The target was the Rho-binding antiterminator from Gammaproteobacteria, and the binder was a 122-residue nanobody.

Target sequence: MSNILRCDLHDYLEIACLYQYQTTLVLSSGEQYSGVPKTTITKNRDGVKYEVLVVDCEGGQVKEIELLRLKSMHVETPHAKFTDVSFI

Starting nanobody: QVQLVESGGGLVQAGGSLRLSCAASGRTDSIYVMGWFRQAPGKERDIVAAINFDTGRTYYADSVKGRFTISRDNAKNTVYLQMNSLKPEDTAVYYCNAVSYDESTGEVTDSWGQGTQVTVSS

The site on the target combined a helical face (H10, E14, I15, L18, Y19) and the adjoining loop residue Q20 with a strand surface formed by K38 to K43, E51, V54, V62 and E64. Residues are numbered sequentially along each chain, not by an antibody scheme. All structures and binding effects were computed and would need confirmation by experiment. Each trial made one substitution in the best nanobody so far, termed the parent.

The first trial introduced A50W in CDR2, where the alanine lay against the target's L18. Grafting tryptophan onto the parent loosened its predicted grip. The indole touched both L18 and E14 of the target, but its bulk probably fitted poorly so close to the helix.

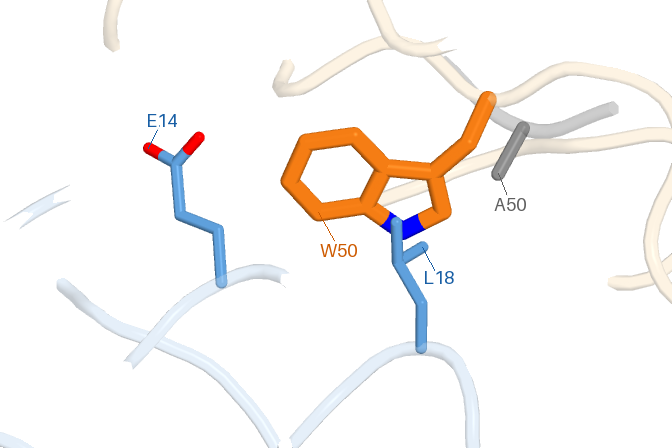
A50W beside the target's E14 and L18, with the old side chain in gray, the new one in orange and target residues in blue. In every panel, a dashed line is a polar contact in that particular model; the text follows the consensus of the predictions, so the two can differ.

R57H, also in CDR2, replaced an arginine that formed a salt bridge with the target's E14. It appeared to have no appreciable effect on predicted binding. Histidine rested against E14 and hydrogen-bonded to it, which may have compensated for the lost charge pair.

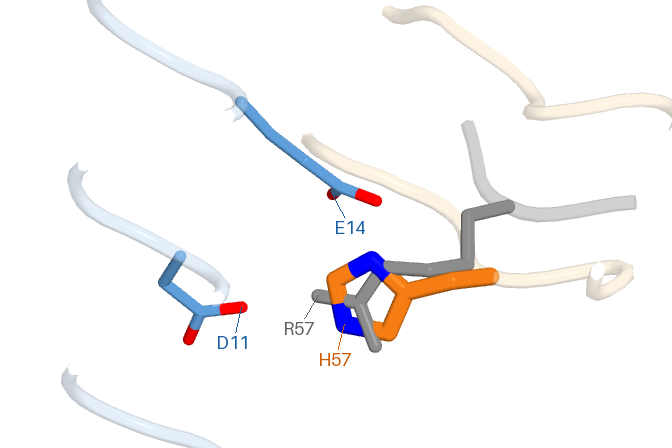
R57H with the target's D11 and E14.

In CDR3, E103L exchanged a glutamate lying against the target's I41 for leucine. The variant was predicted to bind about as well as the parent. Leucine only grazed the target's I41 and E64, so its hydrophobic surface probably found little to bury.

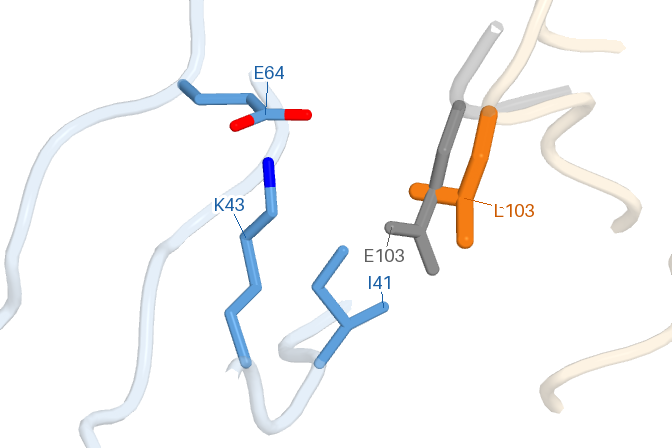
E103L near I41, K43 and E64 of the target.

E103K reversed the charge of that same glutamate beside the target's I41. The computed ranking placed it level with the parent. Lysine likewise made only glancing contact with I41 and E64, while the binder's N52 gained a hydrogen bond to the backbone of the target's T40. With acidic, hydrophobic and basic residues faring alike, position 103 seemed peripheral.

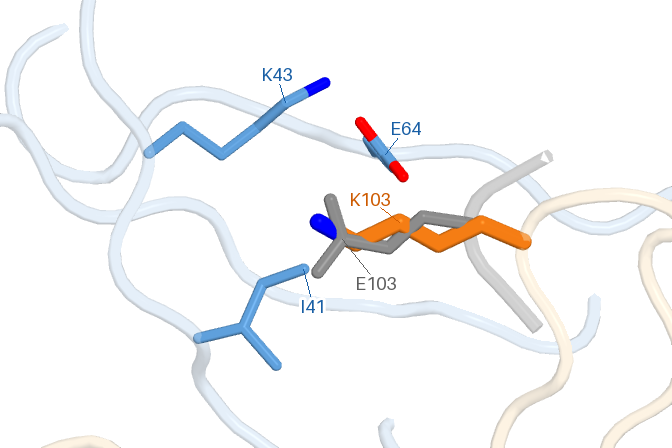
E103K near I41, K43 and E64 of the target.

V99W enlarged a CDR3 valine that sat against the target's K38. For predicted binding, the substitution was severely detrimental. The complex could no longer be modelled with confidence, plausibly because an indole could not fit in the space the valine had occupied.

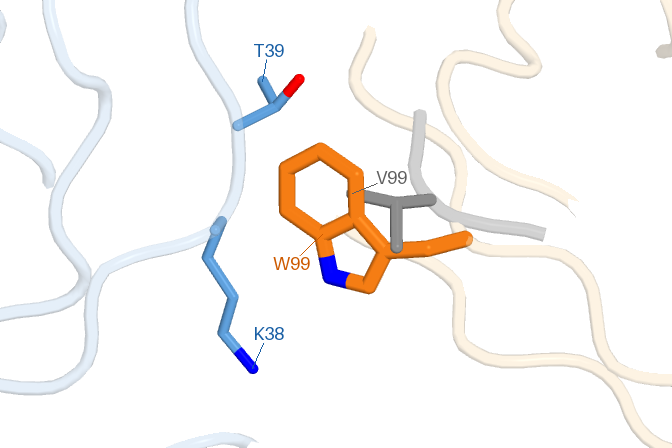
V99W with the target's K38 and T39.

G106Q added a side chain to a CDR3 glycine that only brushed the target's V62. Predicted binding rose, and the variant became the parent. Glutamine made just marginal contact with the target's V62 and E64, so the contacts did not explain the gain, although replacing a flexible glycine may have steadied the loop.

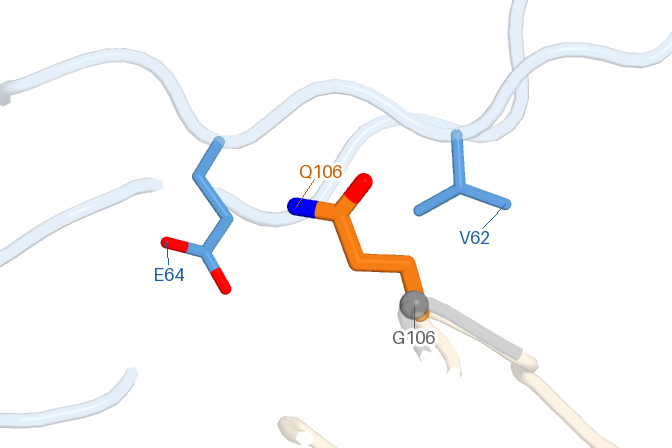
G106Q beside V62 and E64 of the target.

V99P returned to the binder's valine against the target's K38. Placing proline there weakened the modelled grip. It made no consistent target contact, and the binder's D110 lost its salt bridge to K38, although the binder's Y101 gained contact with the target's V62. Proline restricts the backbone and lacks an amide hydrogen, so it may have distorted the base of CDR3.

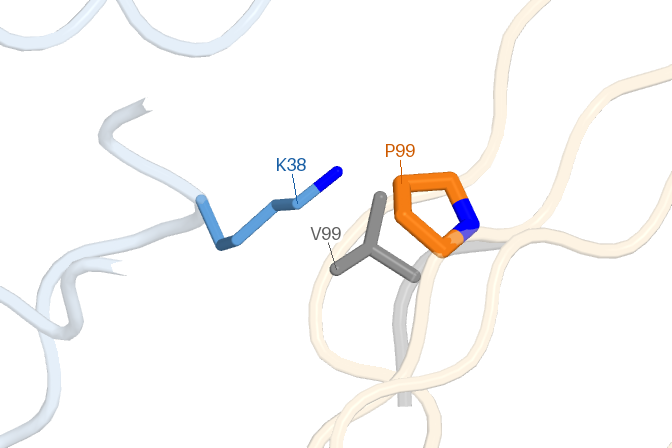
V99P and the target's K38.

Y101L replaced a CDR3 tyrosine that lay across the target's I41, V54 and E64 and hydrogen-bonded to E64. It appeared to impair predicted binding greatly, and no reliable binding orientation emerged. Leucine offers neither a flat ring nor a hydroxyl, and was probably a poor match for this partly hydrophobic, partly acidic patch.

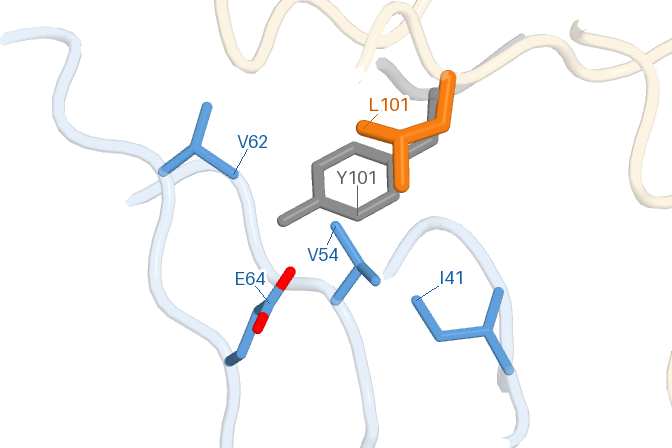
Y101L with the target's I41, V54, V62 and E64.

Y101S reduced the same tyrosine, with its packing and its hydrogen bond to the target's E64, to a small polar residue. This variant was expected to bind about equally to the parent, which was retained. However, the nanobody adopted a different pose in which serine had no stable target contact. The result therefore did not show that tyrosine was dispensable in the original arrangement.

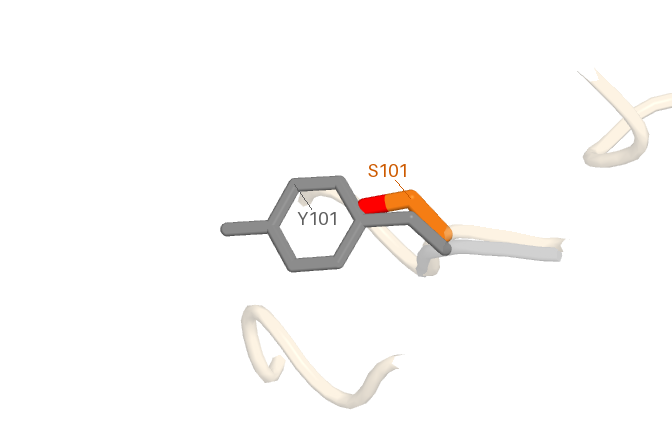
Y101S, with the old binder laid onto the new pose and no target residue close enough to be drawn.

D54N neutralized a CDR2 aspartate that hydrogen-bonded to both the backbone and the side chain of the target's T42. The prediction placed it below the parent. Asparagine still touched T42 and bonded to its side chain, but lost the backbone bond, a possible cause of the decline. In CDR3, V108 traded contact with the target's D56 for V62, and E103 came close to the target's like-charged E64.

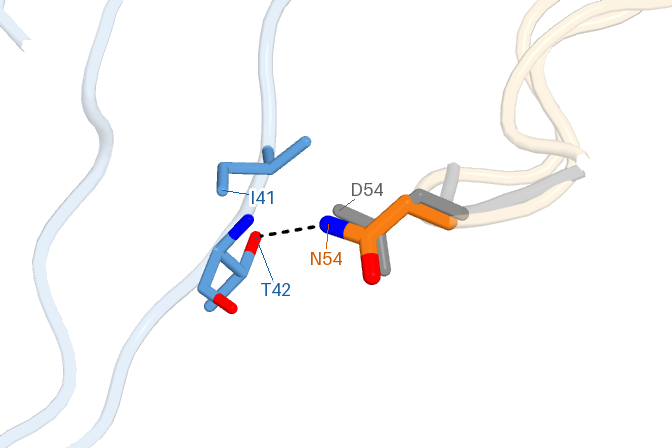
D54N beside the target's I41 and T42.

D54S shortened that same aspartate, the partner of the target's T42. For predicted binding the substitution was beneficial, and it was carried forward alongside G106Q. Serine kept the bond to the T42 backbone and settled against the target's I41. Elsewhere, the binder's N52 gained a hydrogen bond to the target's T39, and framework residues F37 and I47 gained, respectively, packing with the target's L18 and a backbone hydrogen bond with its Y19. The binder's R57 lost a salt bridge to the target's D11, and E103 lost contact with I41. A smaller polar residue probably let CDR2 seat more closely on the strand.

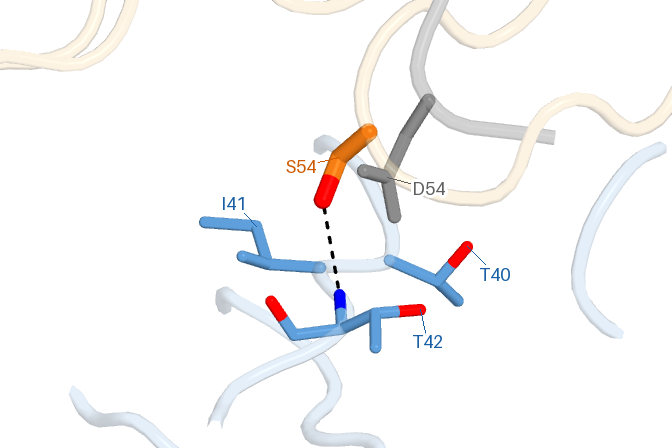
D54S with T40, I41 and T42 of the target.

V108I slightly extended a CDR3 valine resting on the target's K38 and V62. Predicted binding remained flat. Isoleucine kept those contacts and reached the target's D56, while the binder's Q106 came to rest on V62. The extra carbon was apparently accommodated without adding useful burial.

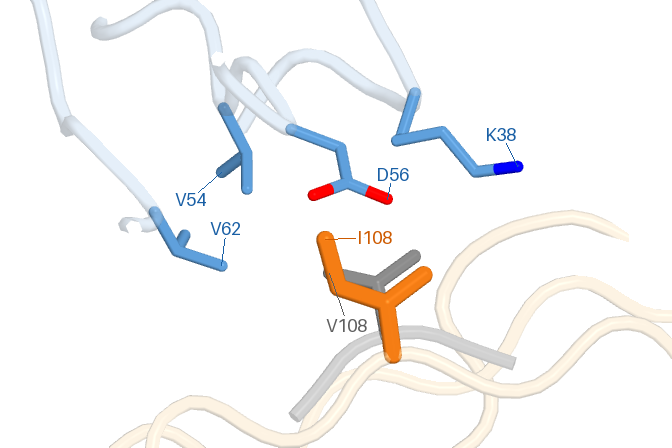
V108I among the target's K38, V54, D56 and V62.

Y101I revisited the binder's tyrosine, which in this parent covered the target's I41, V54, V62 and E64 and hydrogen-bonded to E64. Introducing isoleucine loosened the predicted grip drastically. Only the contact with V54 survived. The binder's V99 also left the target's K38, and E103 lost both a salt bridge to the target's K43 and its unfavorable proximity to E64. As with leucine, hydrophobicity alone seemed insufficient to replace the tyrosine in this pose.

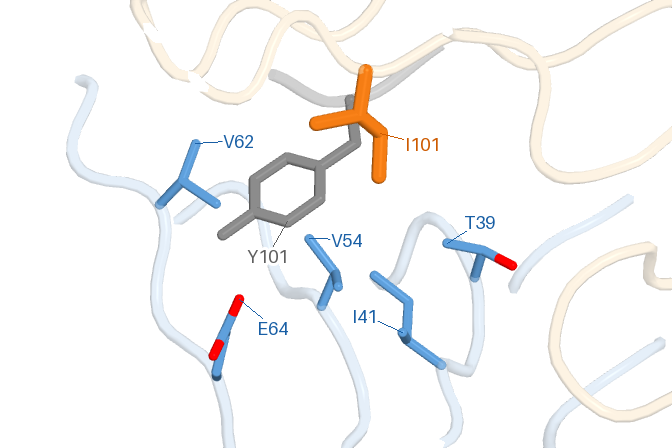
Y101I with the target's T39, I41, V54, V62 and E64.

S54L replaced the CDR2 serine that touched the target's I41 and bonded to the T42 backbone. It appeared to impair modelled binding severely. Leucine found no lasting contact, and the binder's N52 lost its hydrogen bonds to the target's T39 and T40. Recovery of the contacts from the binder's R57 and E103 to the target's D11 and I41 did not compensate. A larger, nonpolar side chain probably displaced CDR2 from the strand.

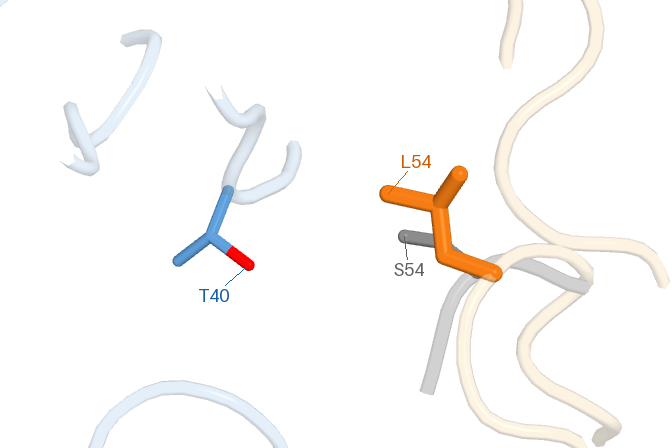
S54L near the target's T40, with the old binder laid onto the new pose.

R57Y removed a CDR2 arginine that by now formed salt bridges with the target's E14 and E51, and both touched and hydrogen-bonded to its H10. The variant was predicted to bind about equally, and the parent was kept. Tyrosine merely lay against E14, and the framework contacts from F37 to the target's L18 and from the I47 backbone to its Y19 were lost. The contacts did not explain this tolerance but, together with the histidine result, it suggested that a positive charge was not essential here.

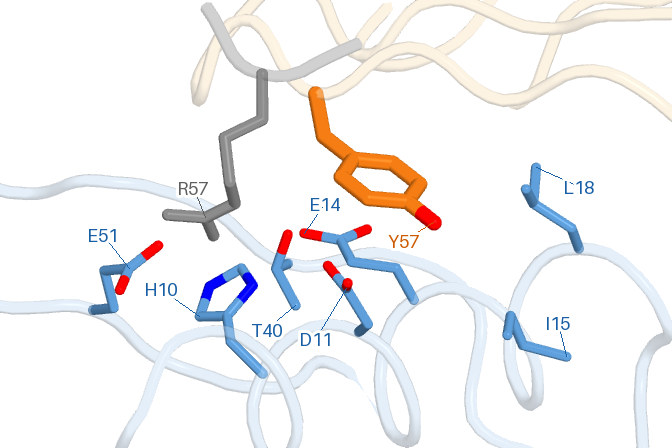
R57Y with the target's H10, D11, E14, I15, L18, T40 and E51.

In CDR1, Y32K replaced a tyrosine resting on the target's T39 and I41. The computed ranking placed it above the parent, and it was retained together with D54S and G106Q. Lysine touched the same residues, and the binder's E103 regained contact with I41. No new salt bridge appeared, so any advantage may have come from a slender, flexible chain fitting the strand more easily than a ring.

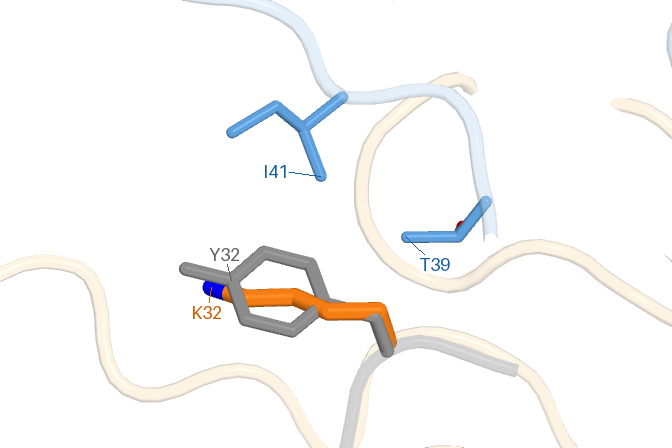
Y32K against the target's T39 and I41.

V108Y put an aromatic ring in place of the CDR3 valine on the target's K38 and V62. For predicted binding this was strongly detrimental, and the variant could not be placed on the target with confidence. Since isoleucine had been tolerated, tyrosine probably exceeded the available room.

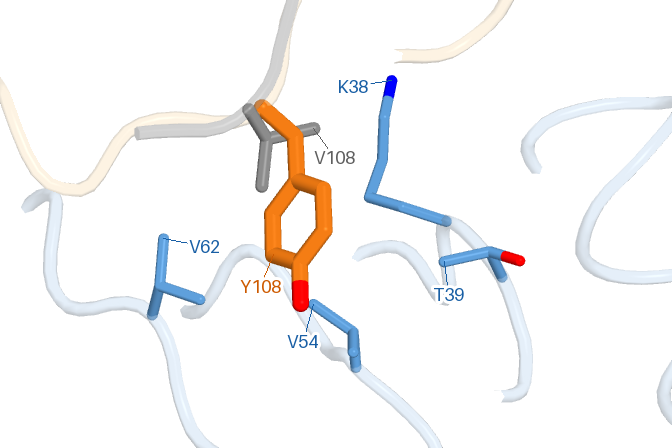
V108Y, laid onto the earlier design's pose, with the target's K38, T39, V54 and V62.

K32W replaced the CDR1 lysine lying on the target's T39 and I41. Predicted binding fell sharply. Tryptophan touched the same residues, but the binder's T55 lost its packing against the target's T40 and I41. The order of lysine, then tyrosine, then tryptophan suggested that bulk here interfered with the seating of neighboring CDR2.

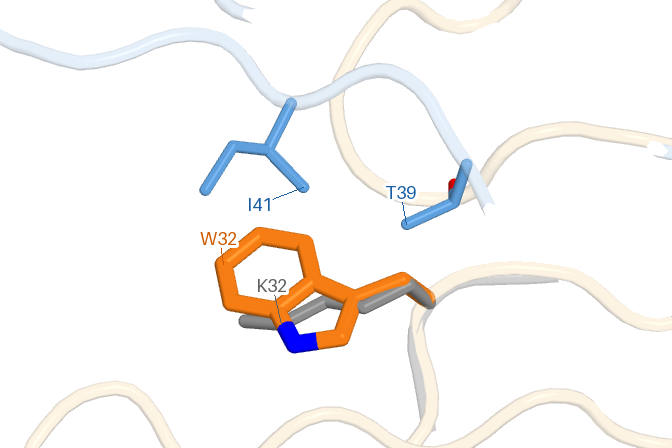
K32W against the target's T39 and I41.

The best design overall therefore carried Y32K, D54S and G106Q. It was predicted to bind far better than the starting nanobody, and its interface was modelled with confidence.

Final nanobody: QVQLVESGGGLVQAGGSLRLSCAASGRTDSIKVMGWFRQAPGKERDIVAAINFSTGRTYYADSVKGRFTISRDNAKNTVYLQMNSLKPEDTAVYYCNAVSYDESTQEVTDSWGQGTQVTVSS

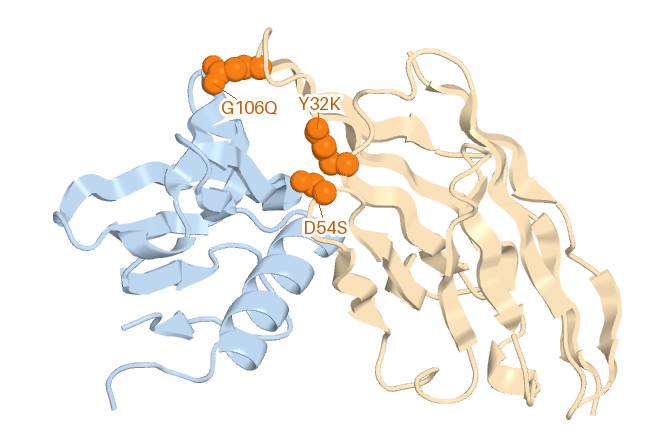
The final complex, with the target in pale blue, the binder in pale orange and the side chains that differ from the start as orange spheres.

Overall, the predictions favored a close fit to the target's strands over added bulk. Along T39 to T42, they favored a slender lysine at binder position 32 and a small serine at 54 bonding to the target backbone, supported by the binder's N52 and T55. The patch formed by the target's I41, V54 and E64 was best served in this pose by tyrosine at binder position 101, combining a ring with a hydrogen bond. Around the target's K38 and V62, the preferred binder residues were valine at 99, valine or isoleucine at 108 and glutamine rather than glycine at 106, with D110 pairing with K38. On the helix, the binder's F37, I47, Y59 and small A50 surrounded the target's L18, although only position 50 was tested.

Binder positions 57 and 103 tolerated changes of charge without predicted gain. The substitutions to avoid, on these predictions, were tryptophan at 32, 50 or 99, proline at 99, tyrosine at 108, asparagine or leucine at 54, and leucine or isoleucine at 101.